# Shaping a minibinder against transposase OrfA

The target is the IS1111 group IS110 family transposase OrfA from Cuniculiplasma divulgatum.

Target sequence: MNSPVVGIDLGEKESFATYMAPDGDIREQFRFPMTGEGYREFEKRIPKETRIAFEASGSAYAVSNALKGIGYYDITVAHPKEMTWITKSKKKNDKVDSLKLAKLHLVGMIPVLDLVRVRQFDSGERFK

Starting binder sequence: ESAIEKIKKKYKKEFKKTFKDFMDGDELPPLRKLMKEIKEEAEDHGLSEKDYEKLLRILLKSA

A model of the two together, with the target as the first chain:
């Protein structure tokens, strides 16, 4: 069964989430503070099976750990270098950026080859 | 001409438009249909999974 996705535009004090159904419908868009209360609000809206994506940033490791700690297991962190051409827009907007992440994740086009899968490759490029 | 280059030439323009339209607010089904067509053609040319992933990277960067 196709799982829904959520794209998160990470901010220092607040982040913005776009929760999207497998058929592309936007189910929810909301802001949440980067606090325990904010993660509880996220948890109220986002089922645990949801596939989560956000860009690597200074806070991404902490956010990933926090989400894993409350039961989310399907987290994809994309490298910003491969994302600049996708996320660039006329105006910077956390709602729009979170929607772009959700759309990319929904169609399997988050650029994971440069980030997660290559590095999980046990540094094959380094050992070869 | 390689299979990757043949498929790239065939789909580059349509993929760029369809992907951009989806990202800009258009519906999902046209993009999914196009991606399925591309995957099927890659398989018909005998491309490996690694070659297909390279093709997707090329198409993404052209969008």

All structures and binding effects described here are predicted by computer, and none has been measured at the bench.

## The binder's helices facing target Leu104 and Met109

Step 1 makes the edit F19M in the binder's first helix, where Phe19 rests against target Leu104 and Met109. The modelled interaction gets far weaker. No reliable bound arrangement emerges, which suggests that a flexible hydrophobic chain cannot stand in for the ring. The starting design remains the parent, the design on which the next edit is made.

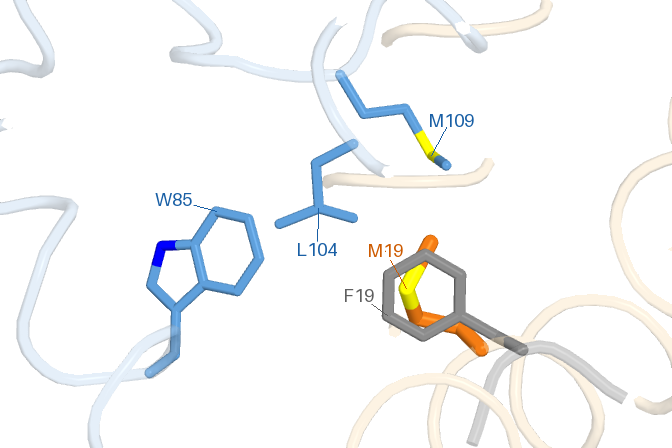
F19M beside target Trp85, Leu104 and Met109, with the old side chain in gray, the new one in orange and target residues in blue. The close-ups each come from a single predicted structure, whose polar contacts are dashed; some don't hold up in repeat predictions, and the text doesn't count them.

Step 2 combines L28R, L31R, R32I and L60M. In the second helix, Leu28 touches target Asp23 and Leu106, Leu31 touches target Val107, and Arg32 hydrogen-bonds to the backbone of target Pro22. Leu60, in the third helix, meets target Trp85 and Met109. The variant is predicted to bind worse and is dropped. Its placement is uncertain. Charged arginines may suit the hydrophobic surface poorly, but no single edit can be blamed.

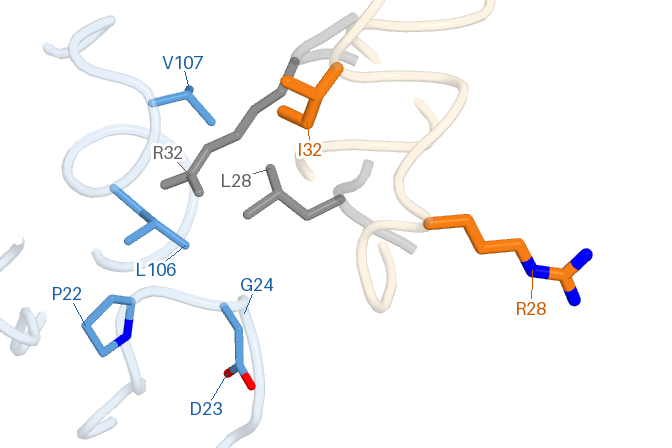
R32I and L28R, overlaid on the parent's pose, near target Pro22, Asp23, Leu106 and Val107.

Step 3 tries F19S, again replacing the ring that lies on target Leu104 and Met109. The result is inferior to the parent by the score. Ser19 finds no lasting partner, and binder Met35 loses target Met109. Serine is probably too small and polar to cover this patch.

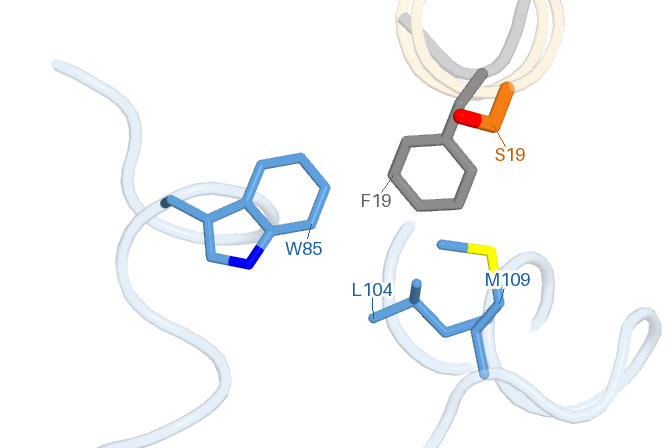
F19S with target Trp85, Leu104 and Met109.

Step 4 enlarges that same ring with F19W. Predicted binding is far worse, and the binder has no dependable position on the target. Aromatic character alone is evidently not enough, perhaps because the fused rings do not fit. Phe19 stays.

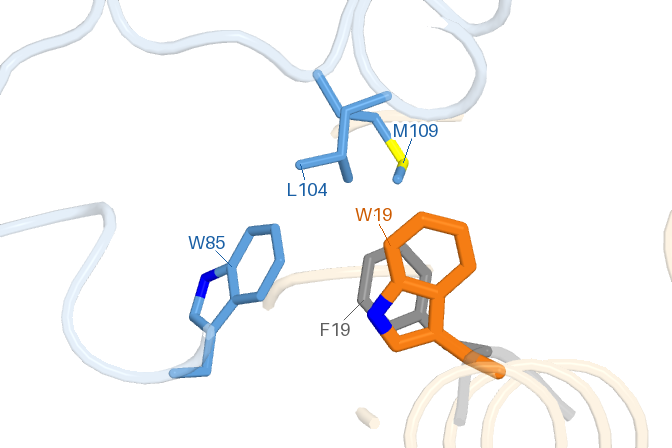
F19W with target Trp85, Leu104 and Met109.

## Around target Lys103 and Val107

Step 5 is F22Y. Binder Phe22 lies against target Lys103 and Val107, and its backbone hydrogen-bonds to that lysine. The modelled interaction gets stronger, and this variant becomes the parent. Tyr22 keeps those contacts and adds a hydrogen bond to the backbone of target Lys103. The likely benefit is a hydroxyl that supplies a polar link at no cost to ring packing.

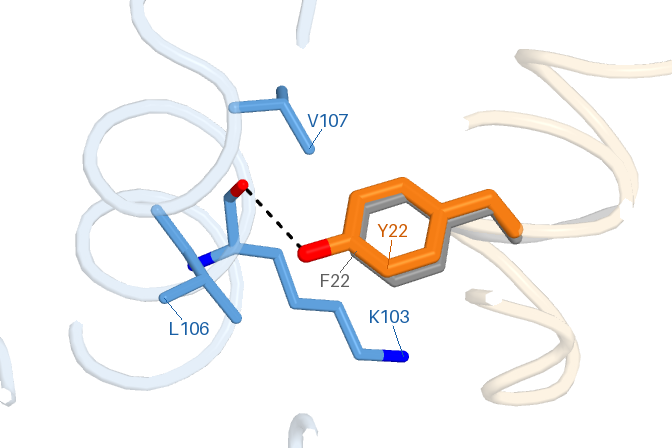
F22Y with target Lys103, Leu106 and Val107.

Step 6 brings M35H to the second helix, where Met35 covers target Val107 and Met109. By the score the variant is inferior, so it is set aside. His35 retains only target Met109, suggesting that a stiff, polar ring follows this nonpolar surface less well.

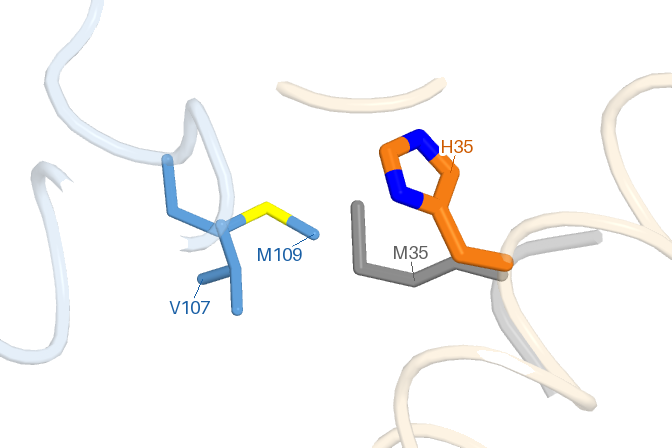
M35H with target Val107 and Met109.

## The third helix and the first helix's aromatic face

Step 7 applies R57L to a third-helix arginine with no consistent target contact. The design is predicted to bind better and becomes the parent. Leu57 reaches target Val112 and Leu115, and binder Glu53 also settles against target Val112. Leucine probably helps by extending the binder's hydrophobic face.

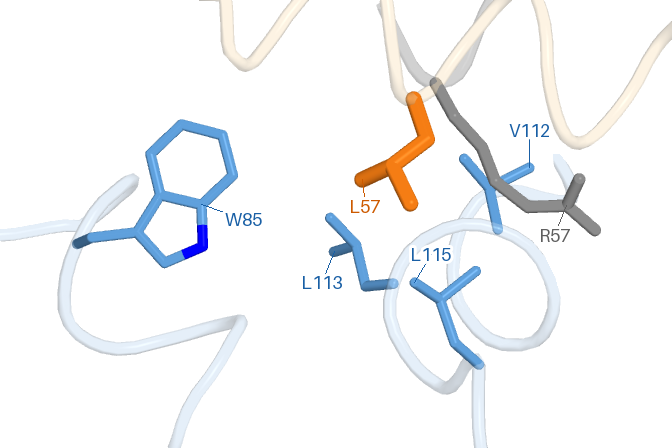
R57L with target Trp85, Val112, Leu113 and Leu115.

Step 8 joins F19Y, Y22W, M35L and E53Q. In this parent, Phe19 touches target Ile86, Leu104 and Met109, while Tyr22 engages target Lys103 and Val107. Met35 only grazes target Val107 and Met109, and Glu53 contacts target Val112 and forms a salt bridge with target Arg117. The combination is superior by the score, and all four edits carry forward.

The binder shifts on the target. Trp22 spreads over target Met20, Gly24, Lys103 and Leu106, preserving the hydrogen bonds to the lysine. Tyr19 rests on target Leu104, Leu35 sits against target Val107 and Met109, and Gln53 just brushes target Gly108. Target Lys103 gains a hydrogen bond with the backbone of binder Met23 and a salt bridge with binder Asp26. Meanwhile, binder Leu57 trades target Leu115 for Glu82, and binder Leu56 and Leu60 release target Val112 and Trp85, respectively. Broader packing at positions 22 and 35 may outweigh these losses, but the gain belongs to the set.

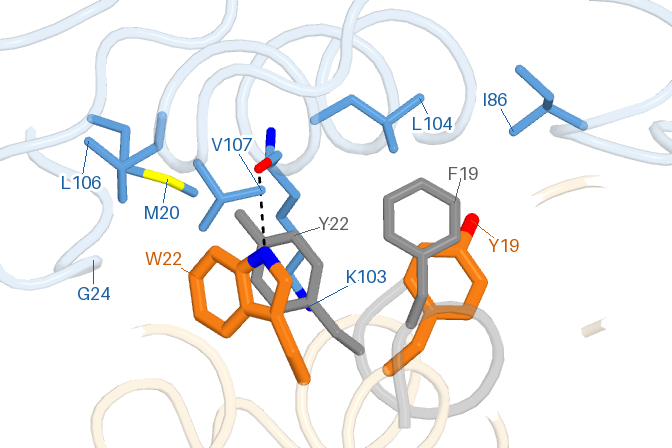
Y22W and F19Y among target Met20, Gly24, Ile86, Lys103, Leu104 and Leu106.

## The connecting loop and the edge of the interface

Step 9 groups W22E, D24Q, D26Y and K50F. Binder Trp22 spans target Met20, Gly24, Lys103 and Leu106. Asp24 skims that lysine, Asp26 pairs with its charge, and Lys50 has no stable partner. The modelled interaction becomes far weaker, so the parent stands. No trustworthy complex is predicted. Removing both the large ring and the salt bridge is a plausible cause, though the effects cannot be separated here.

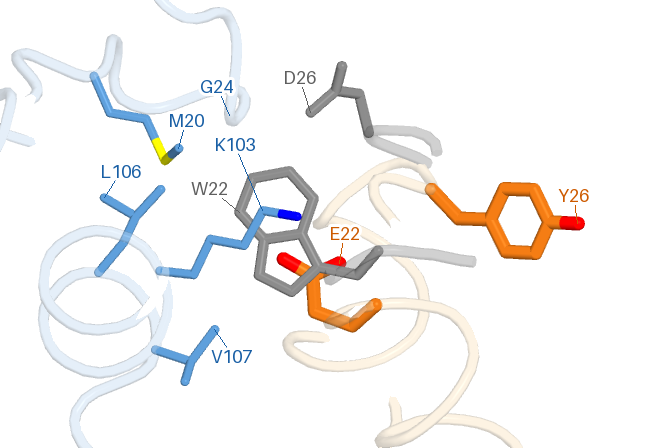
W22E and D26Y with target Met20, Gly24, Lys103, Leu106 and Val107.

Step 10, E49Q, neutralizes a third-helix glutamate that has no persistent contact with the target. Predicted binding is essentially unchanged, and the edit is not kept. Gln49 is equally unengaged, so this charge seems to matter little.

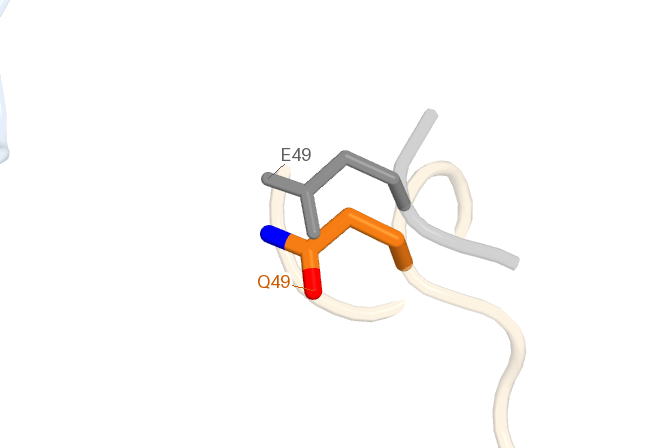
E49Q, with no target residue near enough to be drawn.

## Near target Pro22 and Lys100

Step 11 tests R32F on the arginine that hydrogen-bonds to the backbone of target Pro22. The variant is far inferior by the score, and Arg32 stays. Phe32 leans on target Val107 instead, while binder Leu35 loses its hold on that valine. Phenylalanine's side chain cannot donate the hydrogen bond, and it may also disturb its neighbor's packing.

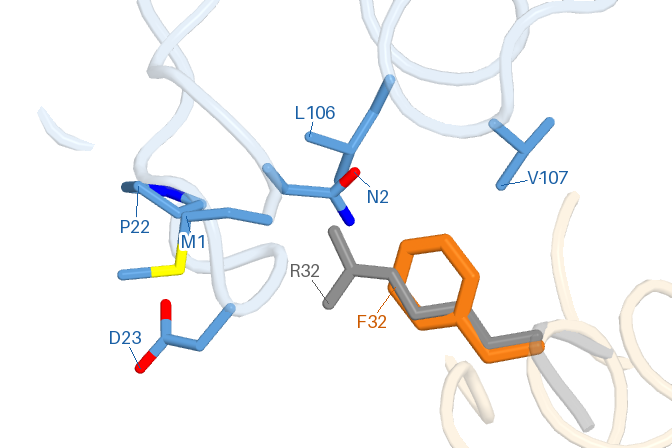
R32F near target Pro22, Asp23, Leu106 and Val107.

Step 12 makes M23E, where binder Met23 lies along target Lys100, Lys103 and Leu104. This design is predicted to bind far worse and is discarded. Glu23 keeps only the backbone hydrogen bond to target Lys103, and new third-helix contacts with target Trp85 and Leu104 do not compensate. A negative charge looks attractive beside lysines, but their long hydrocarbon stems probably offer a nonpolar surface here.

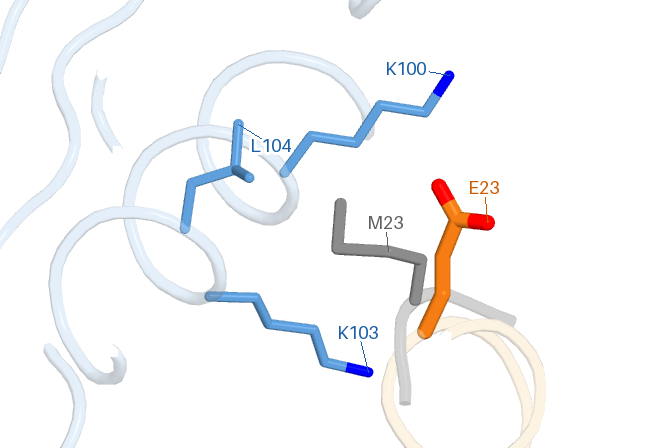
M23E with target Lys100, Lys103 and Leu104.

## The binder's C-terminal end near target Ile86

Step 13 tries L60M alone, with Leu60 now touching target Ile86 and Met109. The modelled interaction strengthens, giving a new parent. Met60 has the same partners, but binder Tyr19 gains a hydrogen bond to the backbone of target Ile86 and contact with target Met109. Target Lys103 exchanges its salt bridge with binder Asp26 for a hydrogen bond to the backbone of binder Gly25. Methionine's flexibility may let the surrounding interface settle. This edit was also part of step 2, so a losing group can contain an edit that helps in another setting.

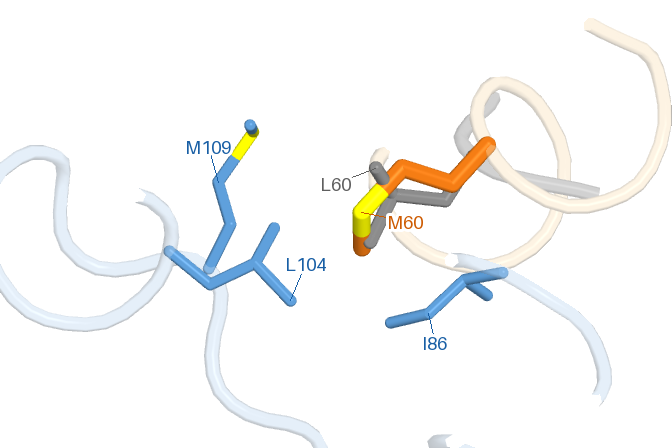
L60M with target Ile86, Leu104 and Met109.

Step 14 puts A63W at the binder's terminus, where alanine lightly brushes target Lys88. Predicted binding worsens, and Ala63 is retained. Trp63 makes only glancing contact with target Trp85, and binder Leu56 loses target Met109. The large ring apparently finds nowhere to bury itself.

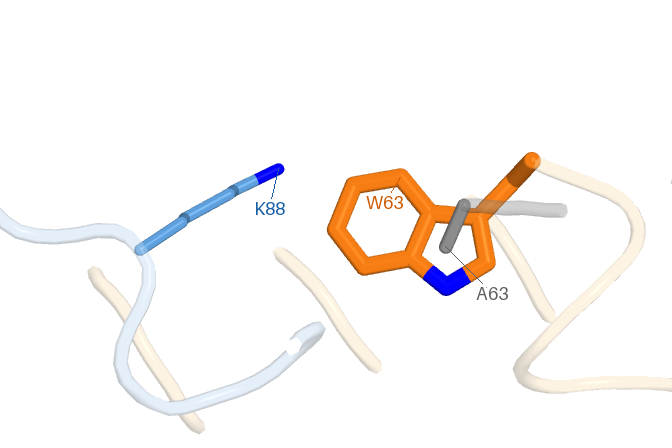
A63W beside target Lys88.

Step 15 applies M60F to the methionine lying against target Ile86 and Met109. The score places this variant far below the parent, which keeps Met60. Phe60 reaches target Trp85, Ile86, Leu104 and Met109, yet binder Tyr19 loses target Met109. Target Lys103 also returns from binder Gly25 to Asp26. The rigid ring may crowd its neighbors, so wider contact by one residue need not improve the whole interface.

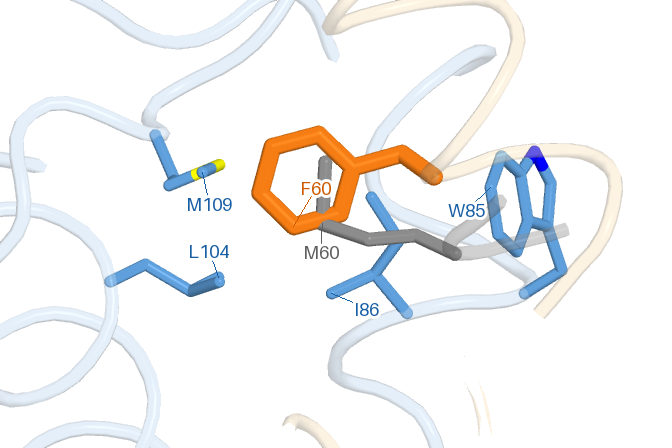
M60F with target Trp85, Ile86, Leu104 and Met109.

## The surface between target Met20 and Lys103

Step 16 makes W22E by itself. Binder Trp22 covers target Met20, Lys103 and Leu106 and hydrogen-bonds to the lysine. The modelled interaction gets far weaker, and the edit is rejected. As in step 9, the binder cannot be placed with confidence. This edit alone is enough for a large predicted loss, probably because glutamate replaces neither the ring's surface nor its hydrogen-bond donor.

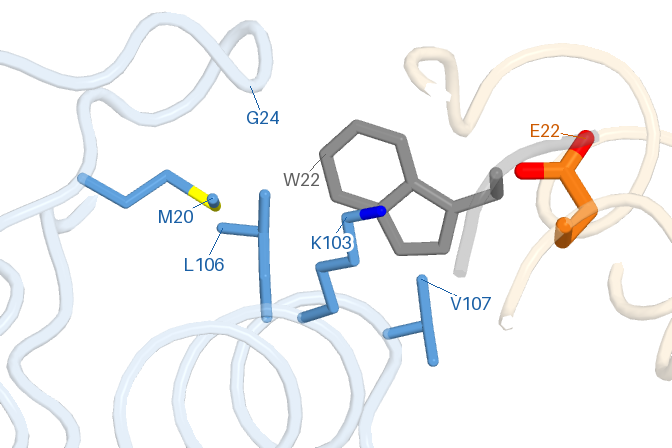
W22E with target Met20, Gly24, Lys103, Leu106 and Val107.

## The whole interface

The best design comes from step 13. It carries F19Y, F22W, M35L, E53Q, R57L and L60M relative to the starting design, and is predicted to bind far better.

Final binder sequence: ESAIEKIKKKYKKEFKKTYKDWMDGDELPPLRKLLKEIKEEAEDHGLSEKDYQKLLLILMKSA

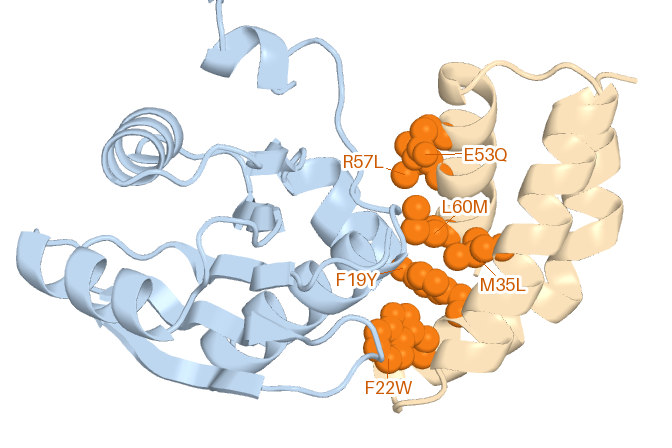
The final complex, with the target in pale blue, the binder in pale orange and side chains that differ from the start as orange spheres.

The predictions favor a hydrophobic binder face over target Leu104, Val107 and Met109, supported by hydrogen bonds to the target backbone at Pro22, Ile86 and Lys103. On the binder, position 19 suits a single six-membered ring, Phe or Tyr. Position 22 suits an aromatic hydrogen-bond donor, Tyr or Trp, and position 32 favors arginine. Nonaromatic hydrophobic side chains fill out the face: methionine at 23 and 60, leucine or methionine at 35, and leucine at 57. Binder Phe15, Leu28, Leu31 and Leu56 add packing, and Lys61 forms a salt bridge with target Glu82, though none of these is tested alone.

The predictions disfavor glutamate at binder positions 22 and 23, despite the nearby target lysines. They also argue against Met, Ser or Trp at 19, histidine at 35, phenylalanine at 32 or 60, and tryptophan at 63.